User: Which surface of this target, a response regulator transcription factor from Rhodocyclales, does the nanobody cover?

Target: MRVLLAAPEEAQAGPMASVLQGSADIELAGWTDSESRAMQLFFLLDPDVTVLDWRVSVSEPARLVGLLKRVAPYARIVCVVPAPDSMPARAARALGADEVVTCEALPELLHAWAAARGHTP

Starting nanobody: QVQLQESGGGLVQAGGSLRLSCAASGSVSSSFITGWYRQAPGKEREFVAAISPRGRTSYRDSVKGRFTISRDNAKNTVYLQMNSLKPEDTAVYYCAAYKVIDGELVIYWGQGTQVTVSS

Computed backbone of the complex, before any changes:
């Protein structure tokens, strides 16, 4: 499972590092801390999963979710938010994010999706 | 400038089939064609099907199992095979392509092709 991570650099050292050490089936295909570069890397890399941290967007974290889901509805988009009932979480759900999680919940989600890919023939 | 040419629309009886085609000309290749949308009179444009450059697909639930999106790289074309058509599938069908310019996403739409399904 190829993952694009759009998050501050420190996000790679926490839960994401745990995911990559815990599964050979999950790889970091690309990383950026920039919304505009995340858009470019999405189309260049064609990742299986895109993880968008709310801190990457300068003005509206859910804006990229809405754009990607409209253009690439096949995209699996996870938004990382500060809390489940936060405004970034509500915006991400409204714009069509496939999952909205805190950083602590991200490893379990990615492991579950990687396992589901291995189930399909 | 990018031009998208949709074709294959028409009038068909319920249970029939149609195959839509979308070809890009100009500065965008068919690898940037994202998929198909539709719009019935008085309704918002809605997603139908999409395909990634690597061939991953996504479908609106109401068309899953009846519609198949595919890509032909040799013809620079993306197709929508529509089987078991229903009157509720009646709409103008649009293909869409994208290009990232200066970090901004630019979306191109075709003019649309009419699909009419009679009972």
């Amino acid at each position: 499972m190829r993952v694009l991570l759009a998050a501050p650099e420190e996000a790679q050292a926490g839960p994401m590092a745990s995911v990559l050490q815990g599964s050979a089936d999950i790889e970091l295909a690309g990383w950026t801390d920039s919304e505009s570069r995340a858009m470019q890397l999405f189309f260049l890399l064609d990742p299986d999963v895109t993880v968008l941290d709310w801190r990457v967007s300068v003005s509206e974290p859910a804006r990229l979710v809405g754009l990607l889901k409209r253009v690439a509805p096949y995209a699996r988009i996870v938004c990382v938010v500060p809390a489940p009932d936060s405004m970034p979480a509500r915006a991400a759900r409204a714009l069509g994010a496939d999952e909205v999680v805190t950083c602590e919940a991200l490893p379990e989600l990615l492991h579950a999706w990687a396992a589901a890919r291995g189930h399909t023939p | 400038q990018v031009q998208l040419q949709e074709s294959g629309g028409g009038l068909v009886q319920a249970g029939g089939s149609l195959r839509l085609s979308c070809a890009a000309s100009g500065s965008v290749s068919s690898s940037f064609i994202t998929g198909w949308y539709r719009q019935a009179p008085g309704k918002e444009r809605e997603f139908v099907a999409a395909i990634s450059p690597r061939g991953r697909t996504s479908y609106r639930d109401s068309v899953k199992g009846r519609f198949t999106i595919s890509r032909d790289n040799a013809k620079n074309t993306v197709y929508l095979q529509m089987n078991s058509l229903k009157p509720e599938d009646t709409a103008v069908y649009y293909c869409a392509a994208y290009k990232v310019i200066d970090g901004e996403l630019v979306i191109y739409w075709g003019q649309g092709t009419q699909v009419t399904v009679s009972s």

Reply: It covers a largely hydrophobic helical patch, including target M39, F43 and V71, and loops bearing D46, D48, P73 and Y74. CDR3 lies against the helices and CDR2 against the loops. Numbering is sequential along each chain. Every structure and outcome here is computed, and none is measured.

User: What happens in the first round, with A to W at position 50 and Y to L at position 98?

Reply: Predicted binding is far weaker. Binder A50 in CDR2 rests against target P73 and Y74, and binder Y98 in CDR3 against target F43 and V71. The variant has no reliable placement. Crowding or lost aromatic packing could be responsible.

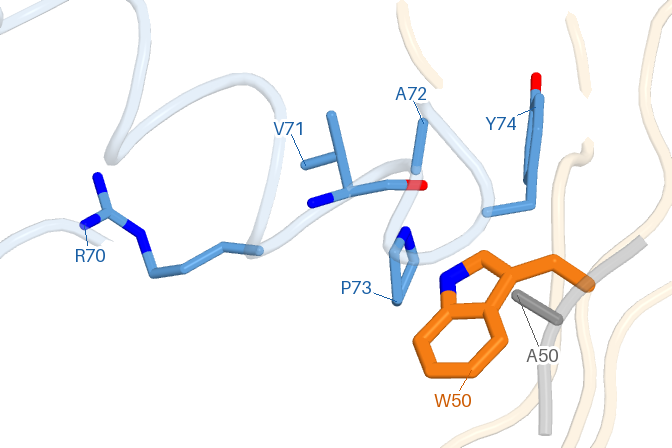
A to W at position 50 near target P73 and Y74, with the old side chain gray, the new orange and target residues blue. These views use one predicted model apiece and draw its polar contacts as dashes; the description keeps to bonds found in a majority of the models.

User: And I to D at position 107?

Reply: It ranks better and becomes the best design so far. This CDR3 isoleucine only grazes target R70, and aspartate makes no lasting contact. Binder I33 gains packing with target F43 and Y74, while binder T34 loses its hydrogen bond to target V71 and binder A50 leaves target P73. These shifts do not clearly explain the gain.

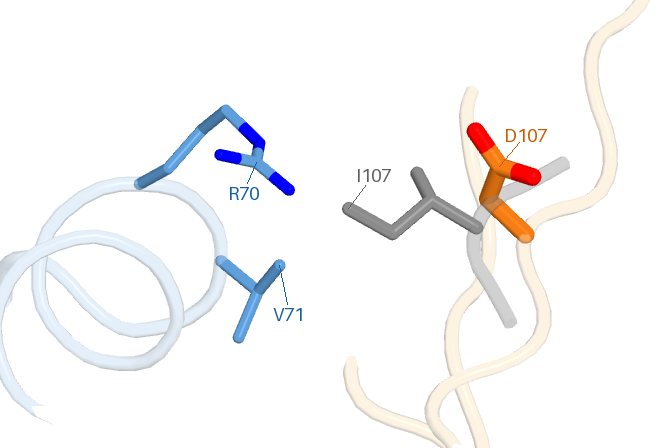
I to D at position 107, beside target R70 and V71.

User: Keeping D107, what about R to V at position 56?

Reply: The modelled interaction gets weaker. This CDR2 arginine forms a salt bridge with target D48 and a hydrogen bond to the P47 backbone. Valine keeps only the packing against target Y74, suggesting that charge and reach matter here.

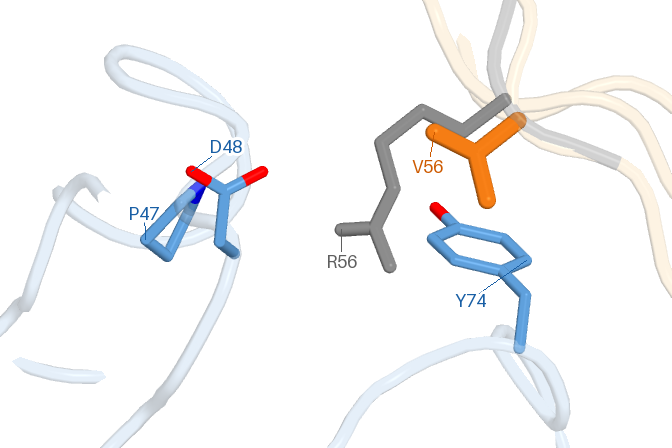
R to V at position 56, with target P47, D48 and Y74.

User: How does E to M at position 104 fare?

Reply: The ranking is about the same, so glutamate stays. Although it pairs with target R63 in the starting design, neither it nor methionine holds a stable contact from this CDR3 position now.

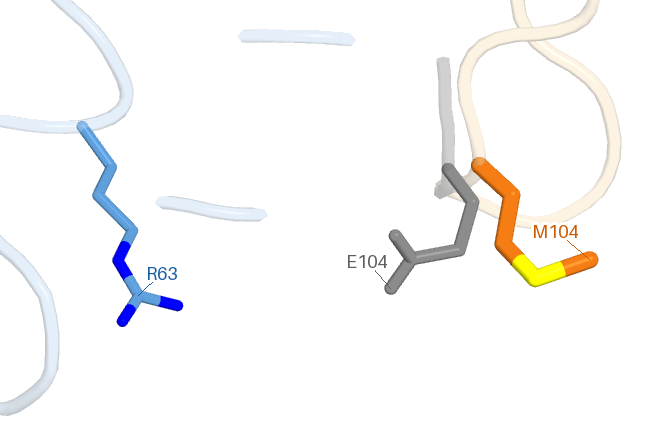
E to M at position 104, near target R63.

User: What about S to W at position 52 with R to Y at position 56?

Reply: The pair ranks far worse, and its placement is uncertain. Binder S52 in CDR2 hydrogen-bonds to target D46 and lies against Y74. Tryptophan may not fit there, and tyrosine cannot replace arginine's salt bridge.

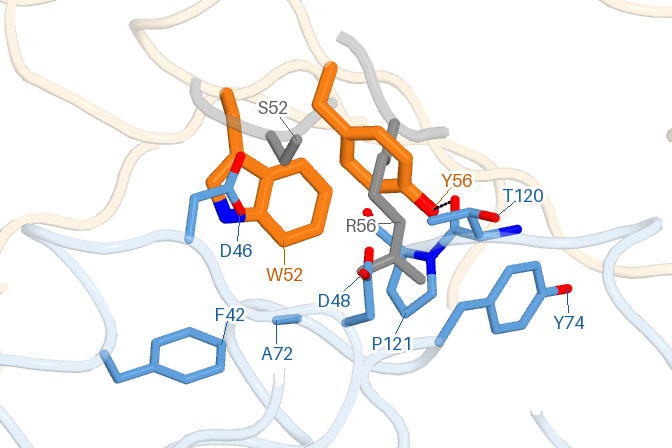
S to W at position 52 and R to Y at position 56, with target D46, D48 and Y74.

User: And P to G at position 53 with V to A at position 100?

Reply: Predicted binding is essentially unchanged, and neither mutation is kept. In CDR2, glycine only brushes target D46, which proline rests against. In CDR3, alanine retains valine's contacts with target M39, Q40 and F43, which may explain the tolerance.

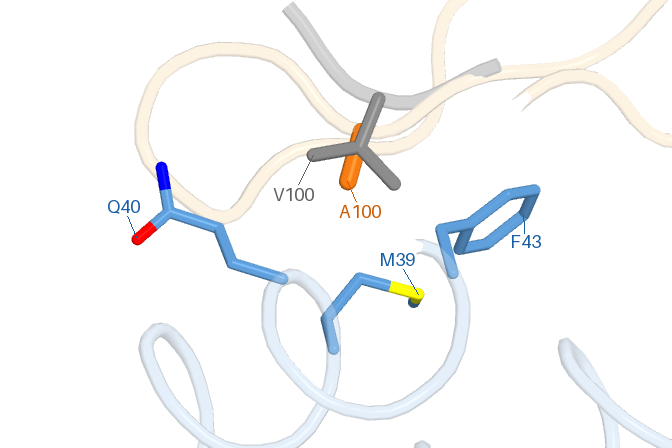
V to A at position 100, with target M39, Q40 and F43.

User: What does S to F at position 52 do alone?

Reply: It makes predicted binding far weaker, leaving no dependable bound structure. Phenylalanine lacks the hydroxyl that bonds to target D46, and its ring probably crowds the space beside target Y74.

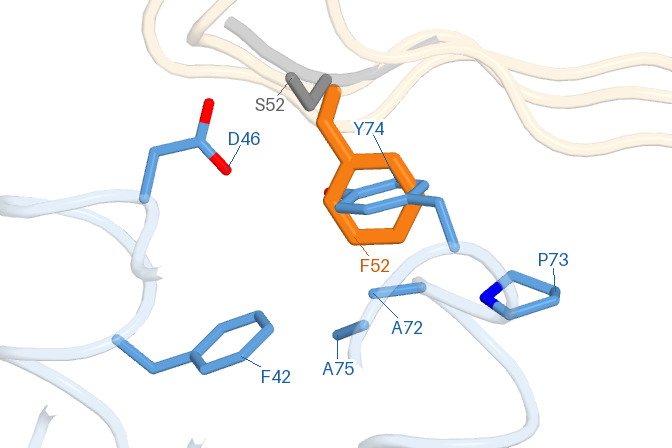
S to F at position 52, laid onto the earlier design's pose near target D46 and Y74.

User: How about R to L at position 54 with R to N at position 56?

Reply: That ranks far worse, with no trustworthy placement. Binder R54 in CDR2 forms salt bridges with target D46 and D48, and binder R56 also pairs with the latter. Removing both positive charges likely leaves this acidic loop poorly matched.

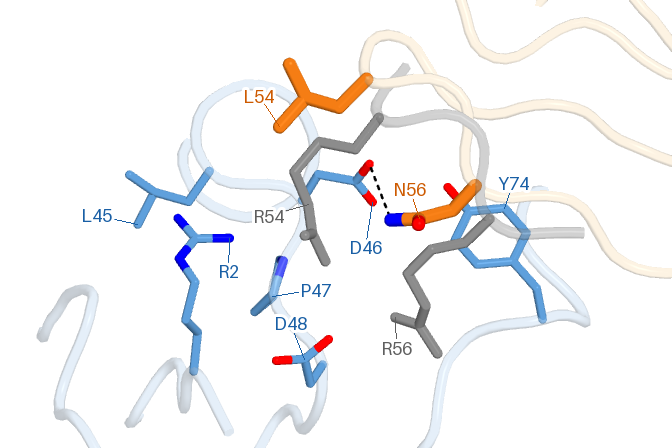
R to L at position 54 and R to N at position 56, with target D46 and D48.

User: And S to L at position 58 with Y to I at position 98?

Reply: The modelled interaction gets much weaker, and the new contacts are uncertain. Binder S58 in CDR2 meets target P73 and Y74. Isoleucine may fail to span target F43 and V71 as tyrosine does, but either mutation could be responsible.

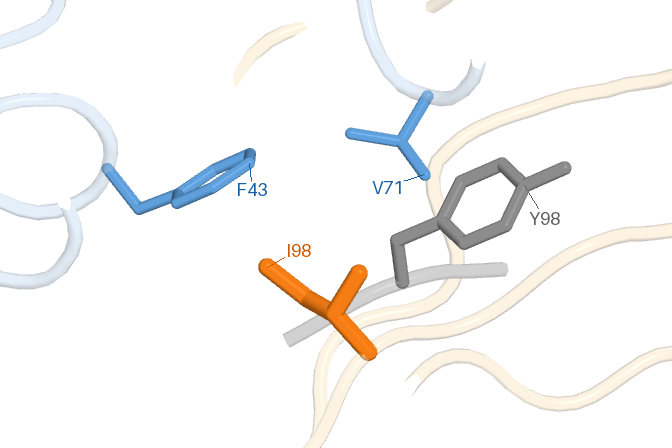
Y to I at position 98, with target F43 and V71.

User: What of S to I at position 52 with S to L at position 58?

Reply: Predicted binding is far weaker, without a settled pose. Both serines touch target Y74, so branched replacements may crowd it. Isoleucine also cannot make serine's hydrogen bond to target D46.

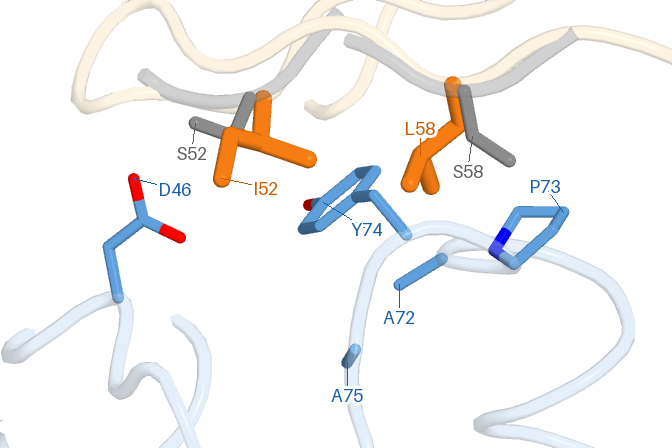
S to I at position 52 and S to L at position 58, laid onto the earlier design's pose near target D46, P73 and Y74.

User: And R to K at position 56 with L to D at position 105?

Reply: The variant ranks far worse and cannot be placed reliably. Lysine keeps the charge facing target D48 but offers fewer hydrogen bonds. In CDR3, aspartate puts a charge where leucine meets hydrophobic target F43. Either could hurt.

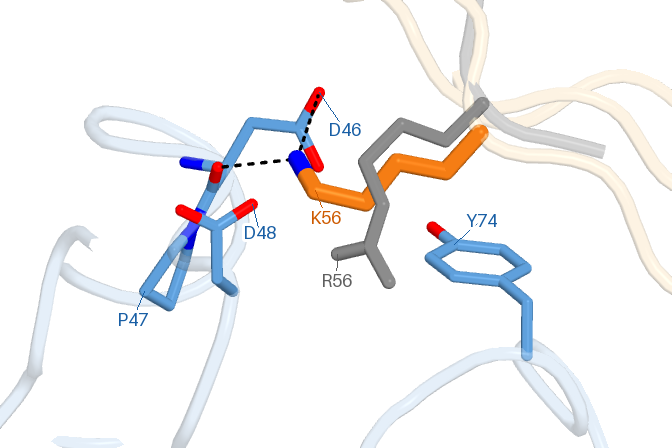
R to K at position 56, with target D46, P47 and D48.

User: What about A to L at position 50 with S to M at position 58?

Reply: Predicted binding is much weaker, with the pose unresolved. Both original residues are small and touch target Y74, so enlarging them together may overfill that space.

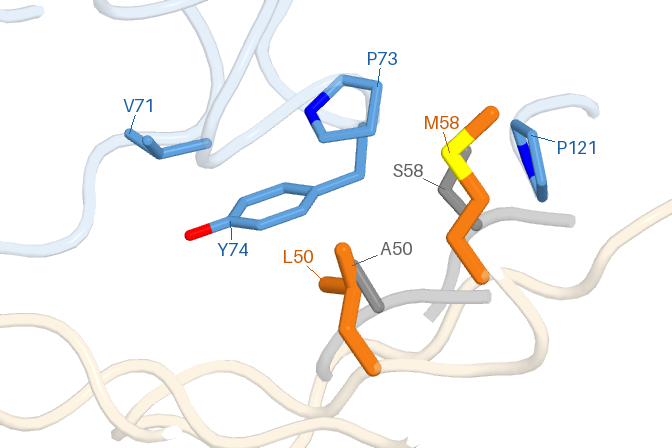
A to L at position 50 and S to M at position 58, with target P73 and Y74.

User: How do S to L at position 31 and V to W at position 100 fare?

Reply: The modelled interaction gets stronger, making this the best design so far. Tryptophan keeps valine's contact with target M39, trades Q40 and F43 for S36 and L67, and hydrogen-bonds to S36. In CDR1, serine skims target F43, while leucine has no stable partner. Binder F32 takes over from I33 against target F43 and Y74 and also reaches V71, while binder Y98 leaves target F43. Tryptophan's reach plausibly helps, though its effect is not isolated.

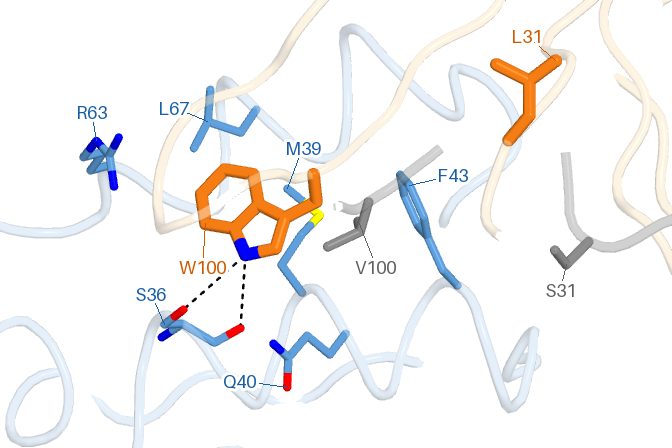
S to L at position 31 and V to W at position 100, with target S36, M39, F43 and L67.

User: Keeping those, what about F to L at position 32 with P to N at position 53?

Reply: It ranks far worse and lacks a credible pose. Binder F32 spans target F43, V71 and Y74, and binder P53 leans on target D46. Losing the aromatic ring or proline's rigidity might unsettle the loops.

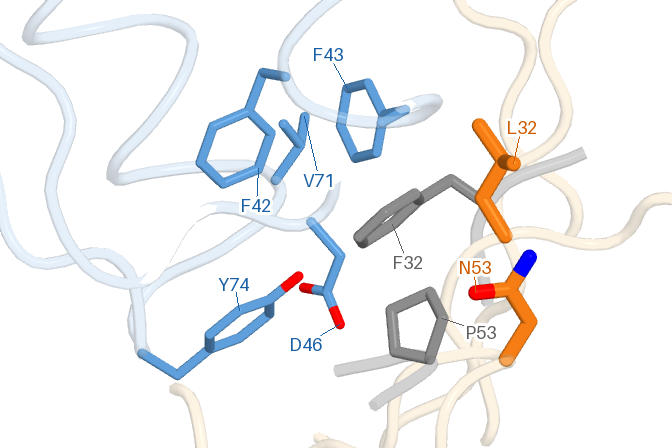
F to L at position 32 and P to N at position 53, with target F43, D46, V71 and Y74.

User: And S to I at position 30 with P to N at position 53?

Reply: Predicted binding is far weaker. In CDR1, isoleucine loses serine's faint contact with target F43. Asparagine only grazes target F43 and D46. Binder F32 loses its packing, although binder I33 and Y98 regain target F43 and binder W100 reaches target Q40. The asparagine, shared with the previous round, is a suspect but is never tested alone.

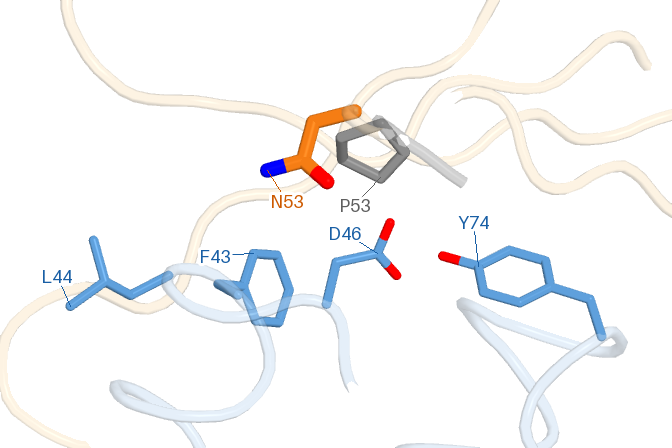
P to N at position 53, with target F43 and D46.

User: What about F to I at position 32 with S to M at position 58?

Reply: This ranks better, and both mutations are kept. Isoleucine holds target F43 and V71 but releases Y74. Methionine covers target P73 and Y74, where serine by now meets only Y74. Binder W100 gains target Q40, and binder L105 gains target F43. Methionine's nonpolar chain may suit those loop rings, so its earlier poor showing may reflect the accompanying binder L50.

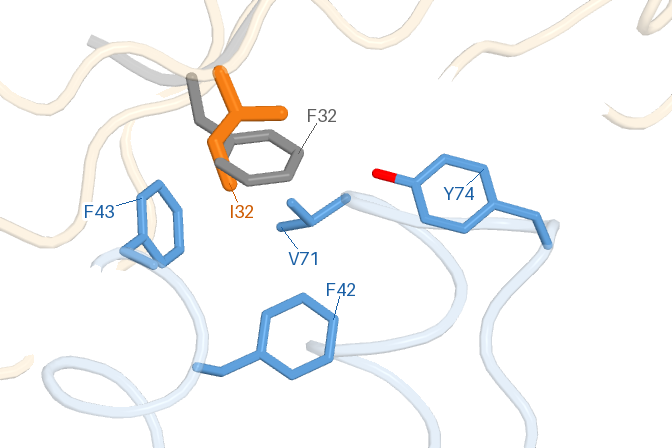
F to I at position 32, with target F43, V71 and Y74.

User: Which design is best overall?

Reply: The one carrying L31, I32, M58, W100 and D107, which ranks far better than the start and has a confidently predicted interface.

Its sequence: QVQLQESGGGLVQAGGSLRLSCAASGSVSSLIITGWYRQAPGKEREFVAAISPRGRTMYRDSVKGRFTISRDNAKNTVYLQMNSLKPEDTAVYYCAAYKWIDGELVDYWGQGTQVTVSS

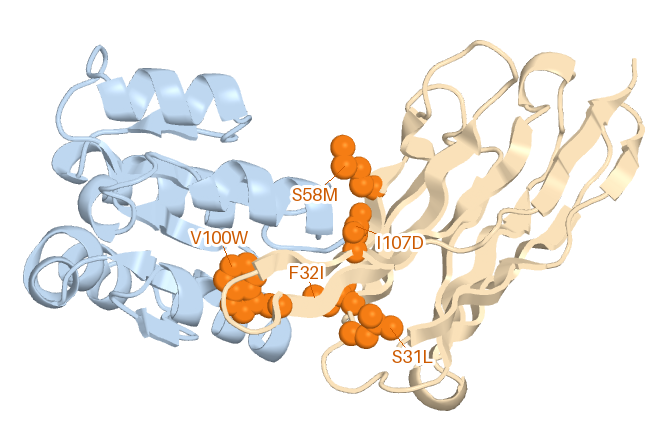
The final complex, with the target pale blue, the binder pale orange and side chains that differ from the start as orange spheres.

User: What does this target want from a binder?

Reply: The predictions favor hydrophobic side chains across its helices: binder I32 and L105 against target F43 and V71, binder Y98 against target R70 and V71, and binder W100 reaching target S36, M39 and L67. At the acidic target D46 and D48, they favor a small hydrogen-bonding binder S52 and arginines at binder positions 54 and 56. Over target P73 and Y74, they favor small binder A50 alongside flexible M58.

They disfavor bulk at binder position 52 and replacing binder R56. On evidence from paired mutations only, they also argue against enlarging binder A50, making Y98 aliphatic, charging L105 or putting asparagine at position 53.